An arginine on one of the target's strands offers a binder two things at once: a positive tip to pair with acids and a long stem to pack against. The target is a Wzt C-terminal domain-containing protein from unclassified Candidatus Rokubacteria, possibly just one domain of it. Every structure and binding outcome here comes from computation, not measurement.

Target sequence: MLKAMLVCDLVIREEGTRKVSLIGVTHRISASRFPTTTRTLGVYAALTDALGAYRMRLDLTRLEDPTVTEQVGDLTVVFHDRNSLGEVTFDLSDLVLERPGTYQFRLRSDERVVGIVSLDVVQSLQAGGGP

Starting minibinder, 68 residues: MKIRVSQYFFPGGRIIMEIIIQNDNGEHIFDVELEKDDDGKYDIEISSEDDDEEAEKEAIKYVKEIIK

Predicted structure:
């Protein structure tokens, strides 16, 4: 069962405290030109209330053309009891976005979508280009 | 006994994992690094400040289930 799923600019893992910091939690990013490459981007998910091993994959789809889907990560999570917490973080630095649009990150276990988080990617106007 | 796992997937497929096991003796933390080599086998590094025998066995068991 999904407890949380977030998109952010940067994920930081604190060595001394073992805590995860999500920097710049958002649902929107902008770029002046496309294709654009994310310098930092992260997807965080927290899972509980499950038993067994789950092979997870993270897919990225632009809703304007959902026939094009990219796998951007995969890992396996194992739950030995329903009270266990599984945290997964995907570091998506250097992800190339071809077009502006409404993107969805979809976390899947086999054929079942376990979680979705949207990211609006917009084209910004260049400030120095105007009159 | 409670088990909490945080996994961090990086570009190129490297995974860093923190396994936190809470048992009657307290909280035990294991740091794991996983990376597939060219043969499809995992290079595994496990480290801990703790030597609780029960917790270590559970952490190793967890890793074995993942790389299977």

That arginine is target R18, initially salt-bridged to binder E18 and D31. The binder's first strand pairs backbone to backbone with target E87, T89 and D91, while its helix rests on target T76 and V78. Substitutions always refer to the binder, and the starting design is our first running best.

## Positions 1 and 29

Would you estimate that M1L+I29V improves, impairs or maintains binding? It likely maintains it. Neither residue at binder position 1 steadily touches the target, and valine on the third strand packs against target R18 as isoleucine does. The starting design stays.

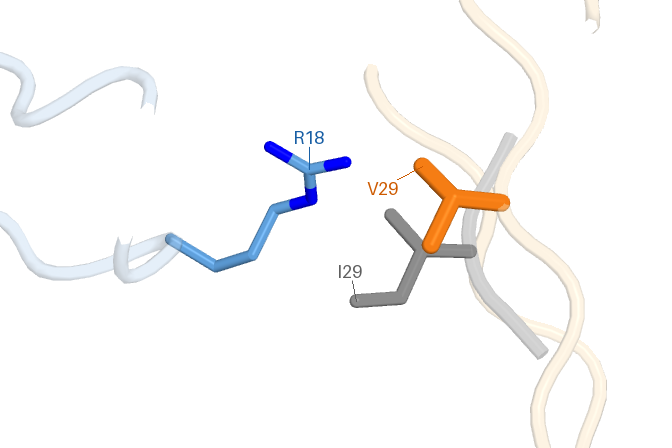
I29V beside target R18, with the old side chain gray, the new one orange and target residues blue. In every panel, a dashed line is a polar contact in that particular model; the discussion ignores those that don't recur across predictions.

## Positions 29 and 65

How does I29E+E65F stack up against the running best? It is predicted to fall behind. Binder I29 packs on target R18, and helix residue E65 on target V78. Glutamate might seem a natural partner for arginine, but the variant yields no reliable binding geometry, so we cannot trace the loss.

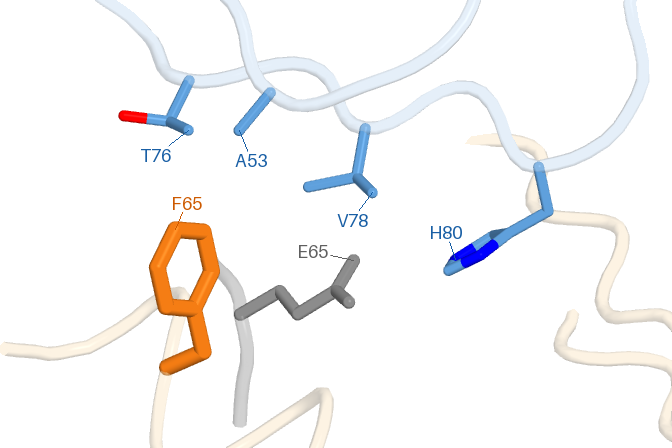
E65F with target A53, T76, V78 and H80.

## Positions 3 and 4

Does the binder bind better with I3K+R4Q? No, the prediction is worse. On the first strand, binder I3 lies against target H80, while R4 only grazes target L85. Lysine may suit that packing role poorly, though the variant's placement is too uncertain to tell.

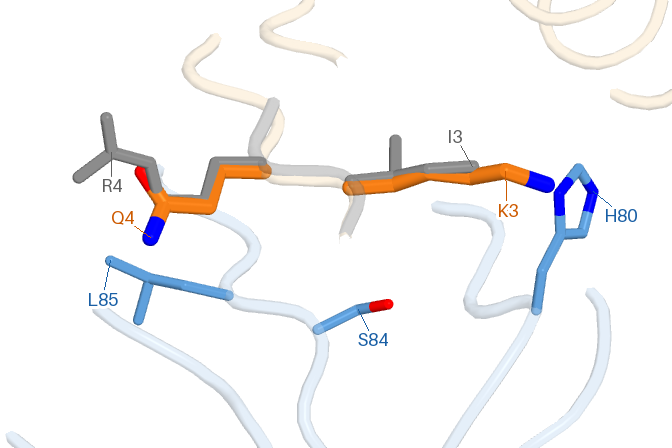
I3K+R4Q laid onto the earlier pose, near target H80, S84 and L85.

## Positions 10 and 15

A quick question: does F10Y+I15W strengthen binding? No, computed binding weakens. Binder F10 packs on target D91, and second-strand I15 on target L75. Both replacements are larger, so crowding is plausible, but no dependable arrangement emerges to confirm it.

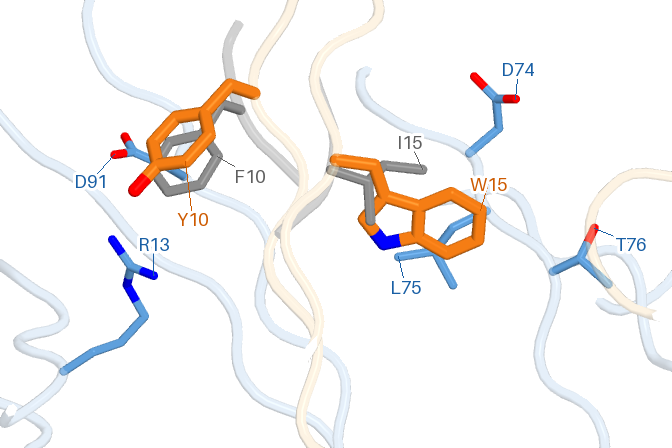
F10Y+I15W laid onto the earlier pose, near target R13, L75 and D91.

## Positions 6 and 18

Should S6I+E18D improve, impair or maintain binding? It likely improves it greatly, and becomes the running best. Binder S6 hydrogen-bonds to target E87; isoleucine, well suited to strands, instead packs on target V20 and E87. On the second strand, the shorter D18 forms salt bridges with both target R13 and R18, where glutamate reaches only R18.

Binder R4 also gains a salt bridge to target E87, and binder Q7 and Y8 add packing on target V88 and V11, although binder F9 leaves target G73 and D74. Nonpolar burial and charge pairing may both contribute.

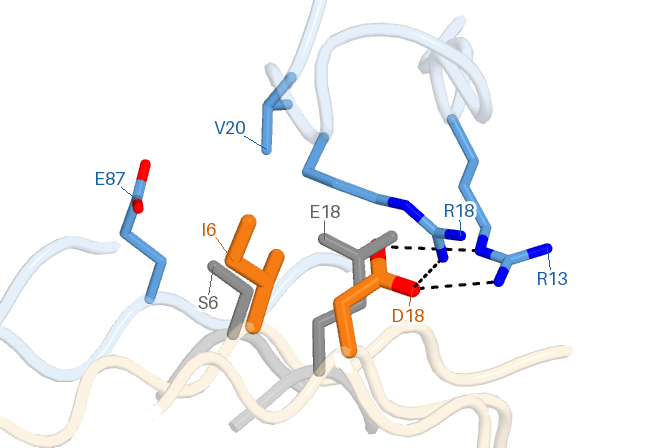
S6I+E18D with target R13, R18, V20 and E87.

## Positions 11 and 29

Where does P11R+I29Q stand against the new running best? Far behind, as modelled. Binder P11, in the loop after the first strand, packs on target D91 and D94. Arginine forms a salt bridge with D91 but loses D94, while binder Q29 still touches target R18. The whole binder shifts, breaking the backbone pairing of its V5 with target E87. A new salt bridge apparently cannot make up for that.

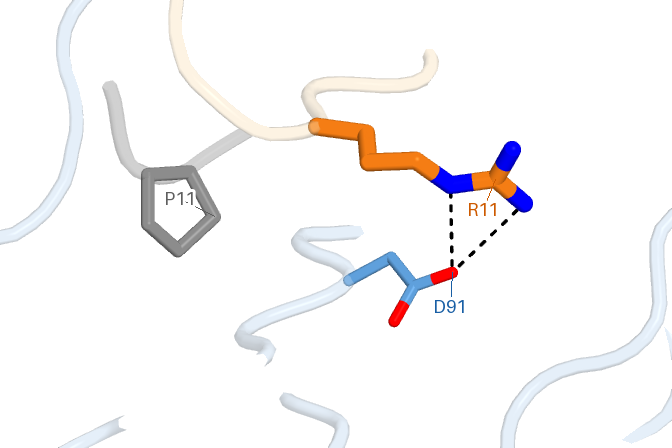
P11R beside target D91, with the old binder laid onto the new pose.

## Positions 8 and 29

Is binding better with Y8A+I29V? No, it is predicted to be much worse. Binder Y8 spreads from the first strand over target V11, R13, V20 and T89; alanine reaches only R13. Binder V29 keeps its contact with target R18 and appeared harmless in an earlier pairing, so the missing ring is the likelier cause.

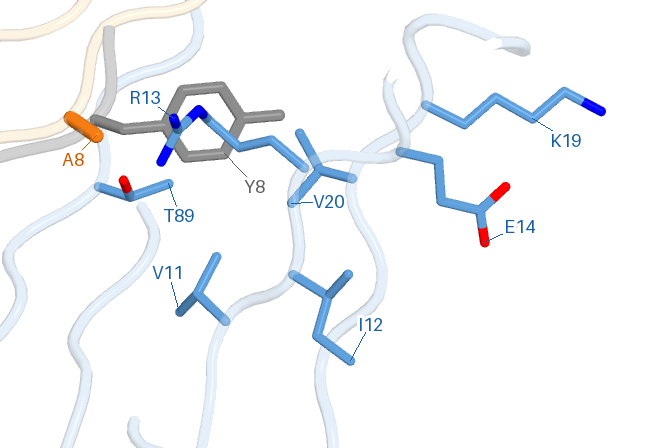
Y8A with target V11, R13, V20 and T89.

## Positions 29 and 68

Briefly, does I29L+K68Y help binding? No, modelled binding drops. Leucine still packs on target R18, and the binder's terminal residue only brushes target R55 either way. Elsewhere, packing on target A53, V88 and D94 disappears, but the substituted residues' own contacts do not explain why.

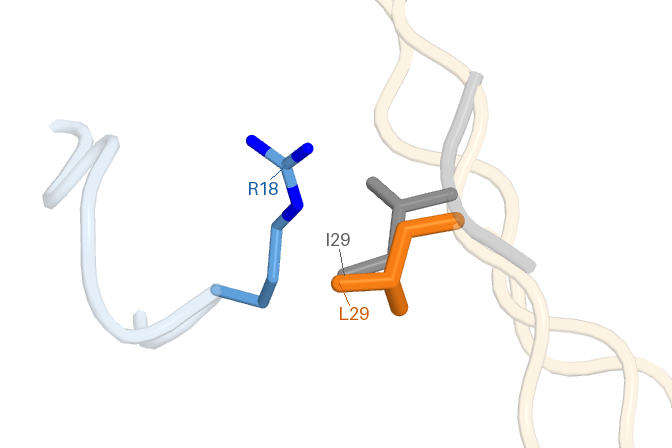
I29L beside target R18.

## Positions 11 and 65

What is your estimate for P11I+E65Q: improved, impaired or maintained binding? Likely impaired, and severely. Binder I11 keeps target D91 but loses D94, and Q65 gives up the glutamate's packing on target A53 and V78. The binder shifts much as it does with P11R+I29Q. Both variants remove the proline, suggesting that its rigidity helps position the strand.

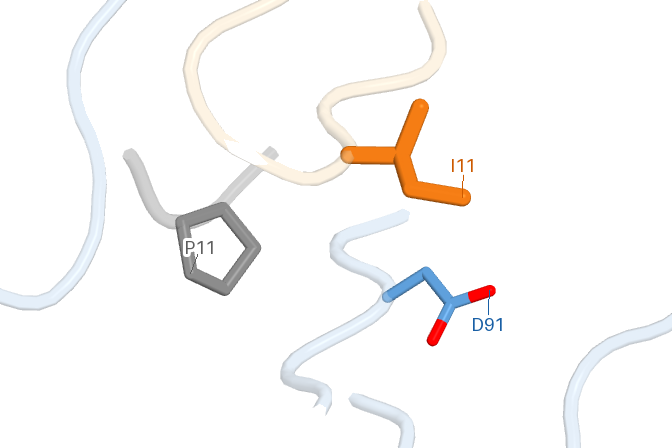
P11I beside target D91, with the old binder laid onto the new pose.

## Positions 6 and 9

How does I6D+F9P compare with the running best? It is computed to trail badly. Binder F9 packs on target L75, V88 and F90 and pairs its backbone with target T89 and D91. Proline lacks the amide hydrogen that such pairing uses, and aspartate would replace binder I6 beside target V20 and the acidic E87. Either could explain why no convincing complex forms in the model.

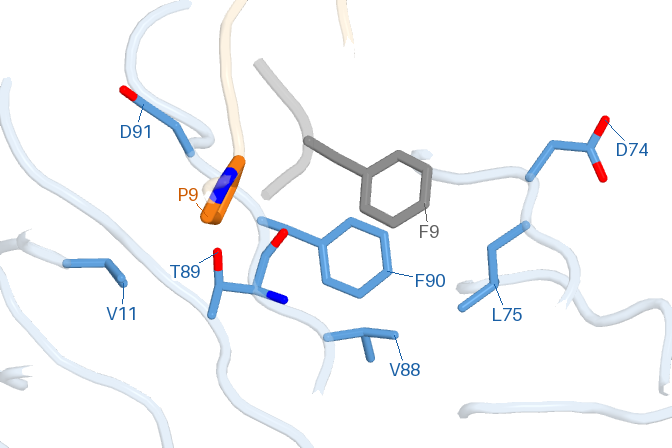
F9P laid onto the earlier pose, near target L75, V88, T89, F90 and D91.

## Positions 7 and 29

Does the binder hold the target better with Q7E+I29Y? No, the expected binding is worse. Binder Q7 hydrogen-bonds to the backbone of target T76 and packs on target V88. Glutamate preserves the strand pairing but loses both contacts, perhaps partly because it cannot donate a side-chain hydrogen bond. Binder Y29 still packs on target R18, but binder D18 loses its salt bridge there.

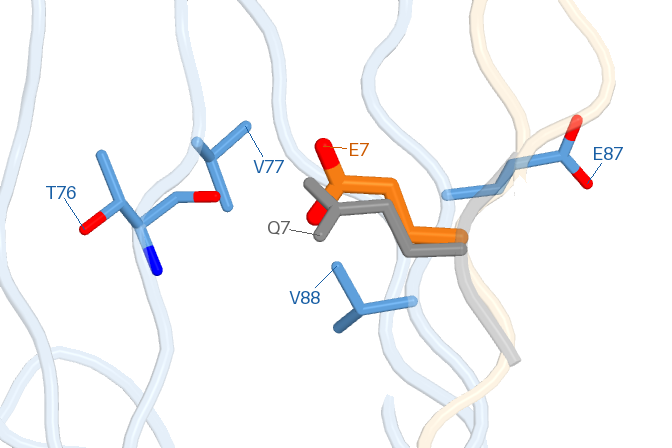
Q7E with target T76, V77, E87 and V88.

## Positions 7 and 9

Quickly now, does Q7R+F9G raise binding? No, predicted binding falls sharply, with no trustworthy placement. Arginine may be too long for the glutamine's spot by target T76. Glycine removes the ring resting on target L75, V88 and F90, and probably loosens the strand.

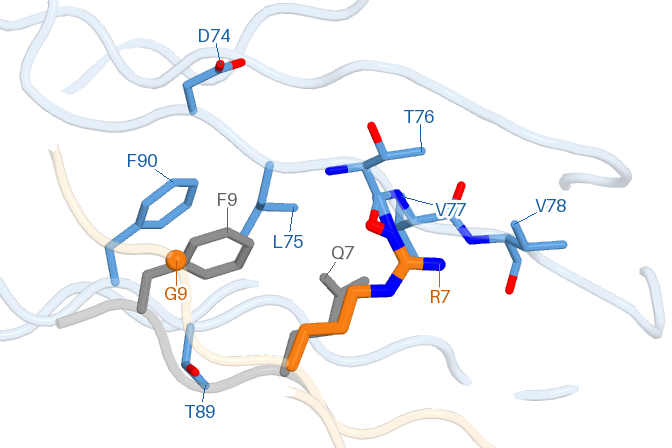
Q7R+F9G with target L75, T76, T89 and F90.

## Positions 7 and 8

Would Q7R+Y8D improve, impair or maintain binding? It likely impairs it heavily, and the binder's position is again unresolved. Aspartate could in principle pair with target R13, but cannot cover target V11 and V20 as tyrosine does. With the glutamine's bond to target T76 also at risk, we cannot divide the blame.

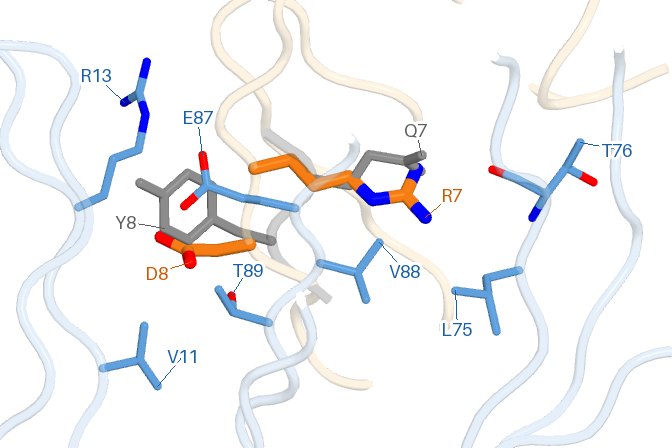
Q7R+Y8D laid onto the earlier pose, near target V11, R13, T76 and T89.

## Positions 8 and 18

How does Y8N+D18S measure up to the running best? It is predicted to lag. Binder N8 hydrogen-bonds to target R13 and T89 but abandons V11 and V20. Binder S18 replaces the aspartate's salt bridges to target R13 and R18 with hydrogen bonds. Neutral polar contacts seem a poor trade for broad packing and charge pairing.

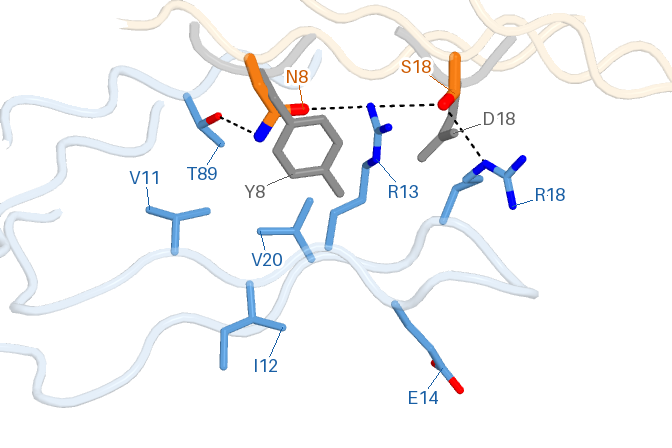
Y8N+D18S with target V11, R13, R18, V20 and T89.

## Positions 7 and 31

Does Q7I+D31G give better binding? No, it is modelled as worse. Isoleucine keeps the strand pairing but, like glutamate, loses target T76 and V88. On the binder's third strand, glycine erases the salt bridges of D31 to target R13 and R18. Either loss could matter.

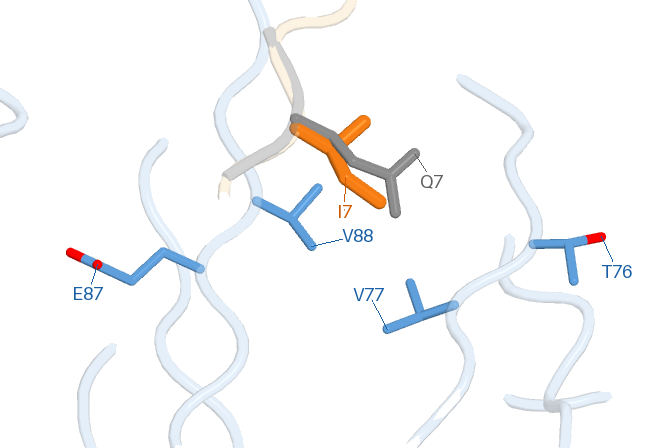
Q7I with target T76, V77, E87 and V88.

## Positions 8 and 62

Does Y8W+Y62E boost binding? No, computed binding is far weaker. Tryptophan keeps the tyrosine's partners and adds target I12, but binder I6 loses target V20. On the helix, Y62 packs on target V78 and hydrogen-bonds to its backbone; glutamate contacts target H80 instead. The larger ring may disturb its neighbors, or the helix may lose an anchor.

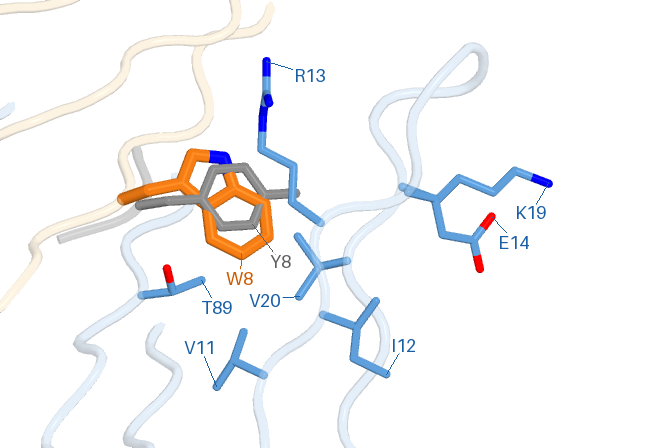
Y8W with target V11, I12, R13, V20 and T89.

## Positions 9 and 20

Do you expect F9H+I20F to improve, impair or maintain binding? It likely improves it, and becomes the running best. Histidine retains the backbone pairing and the packing on target L75 and F90, though not V88. On the second strand, binder F20 packs on target R18 as isoleucine does, possibly gaining from the attraction between an aromatic ring and a positive charge. Yet binder R4 loses its salt bridge and binder Y62 its hydrogen bond, so the contacts alone do not explain the gain.

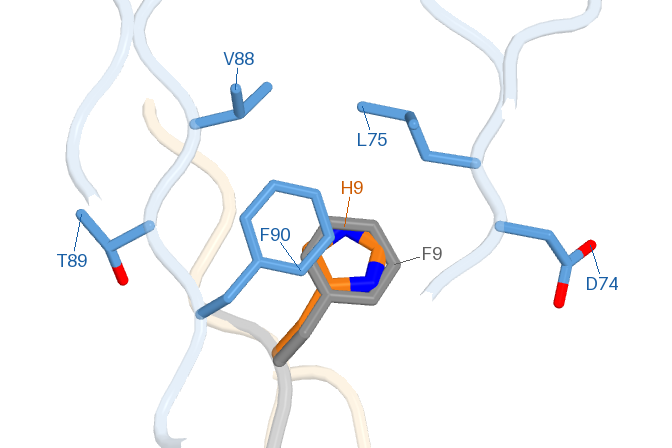
F9H with target L75, V88, T89 and F90.

## What this target asks of a binder

The best design overall carries S6I+E18D+F9H+I20F and is predicted to bind far better than the start, with a confidently modelled interface.

Final sequence: MKIRVIQYHFPGGRIIMDIFIQNDNGEHIFDVELEKDDDGKYDIEISSEDDDEEAEKEAIKYVKEIIK

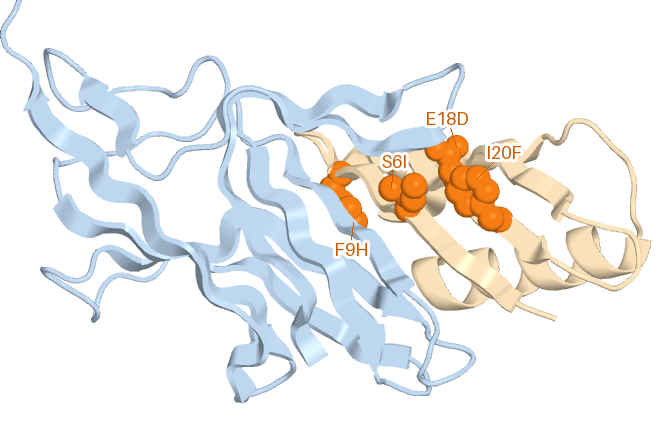
The final complex, with the target pale blue, the binder pale orange and side chains that differ from the start as orange spheres.

Because substitutions come in pairs, each position's role remains an inference. The predictions favor a binder strand paired with target E87, T89 and D91 and followed by proline at binder position 11. Along it, they favor isoleucine at 6 against target V20, glutamine at 7 reaching target T76, tyrosine at 8 covering target V11, R13, V20 and T89, and a ring at 9 against target L75 and F90.

Around target R13 and R18, they favor aspartates at binder positions 18 and 31, with phenylalanine at 20 and isoleucine or valine at 29 packing on R18. The binder's Y62 and E65 are best left against target V78, and its I3 against target H80. They disfavor proline or glycine within the pairing strand, replacing binder Q7, Y8 or P11, and giving up packing for a charge that merely looks complementary.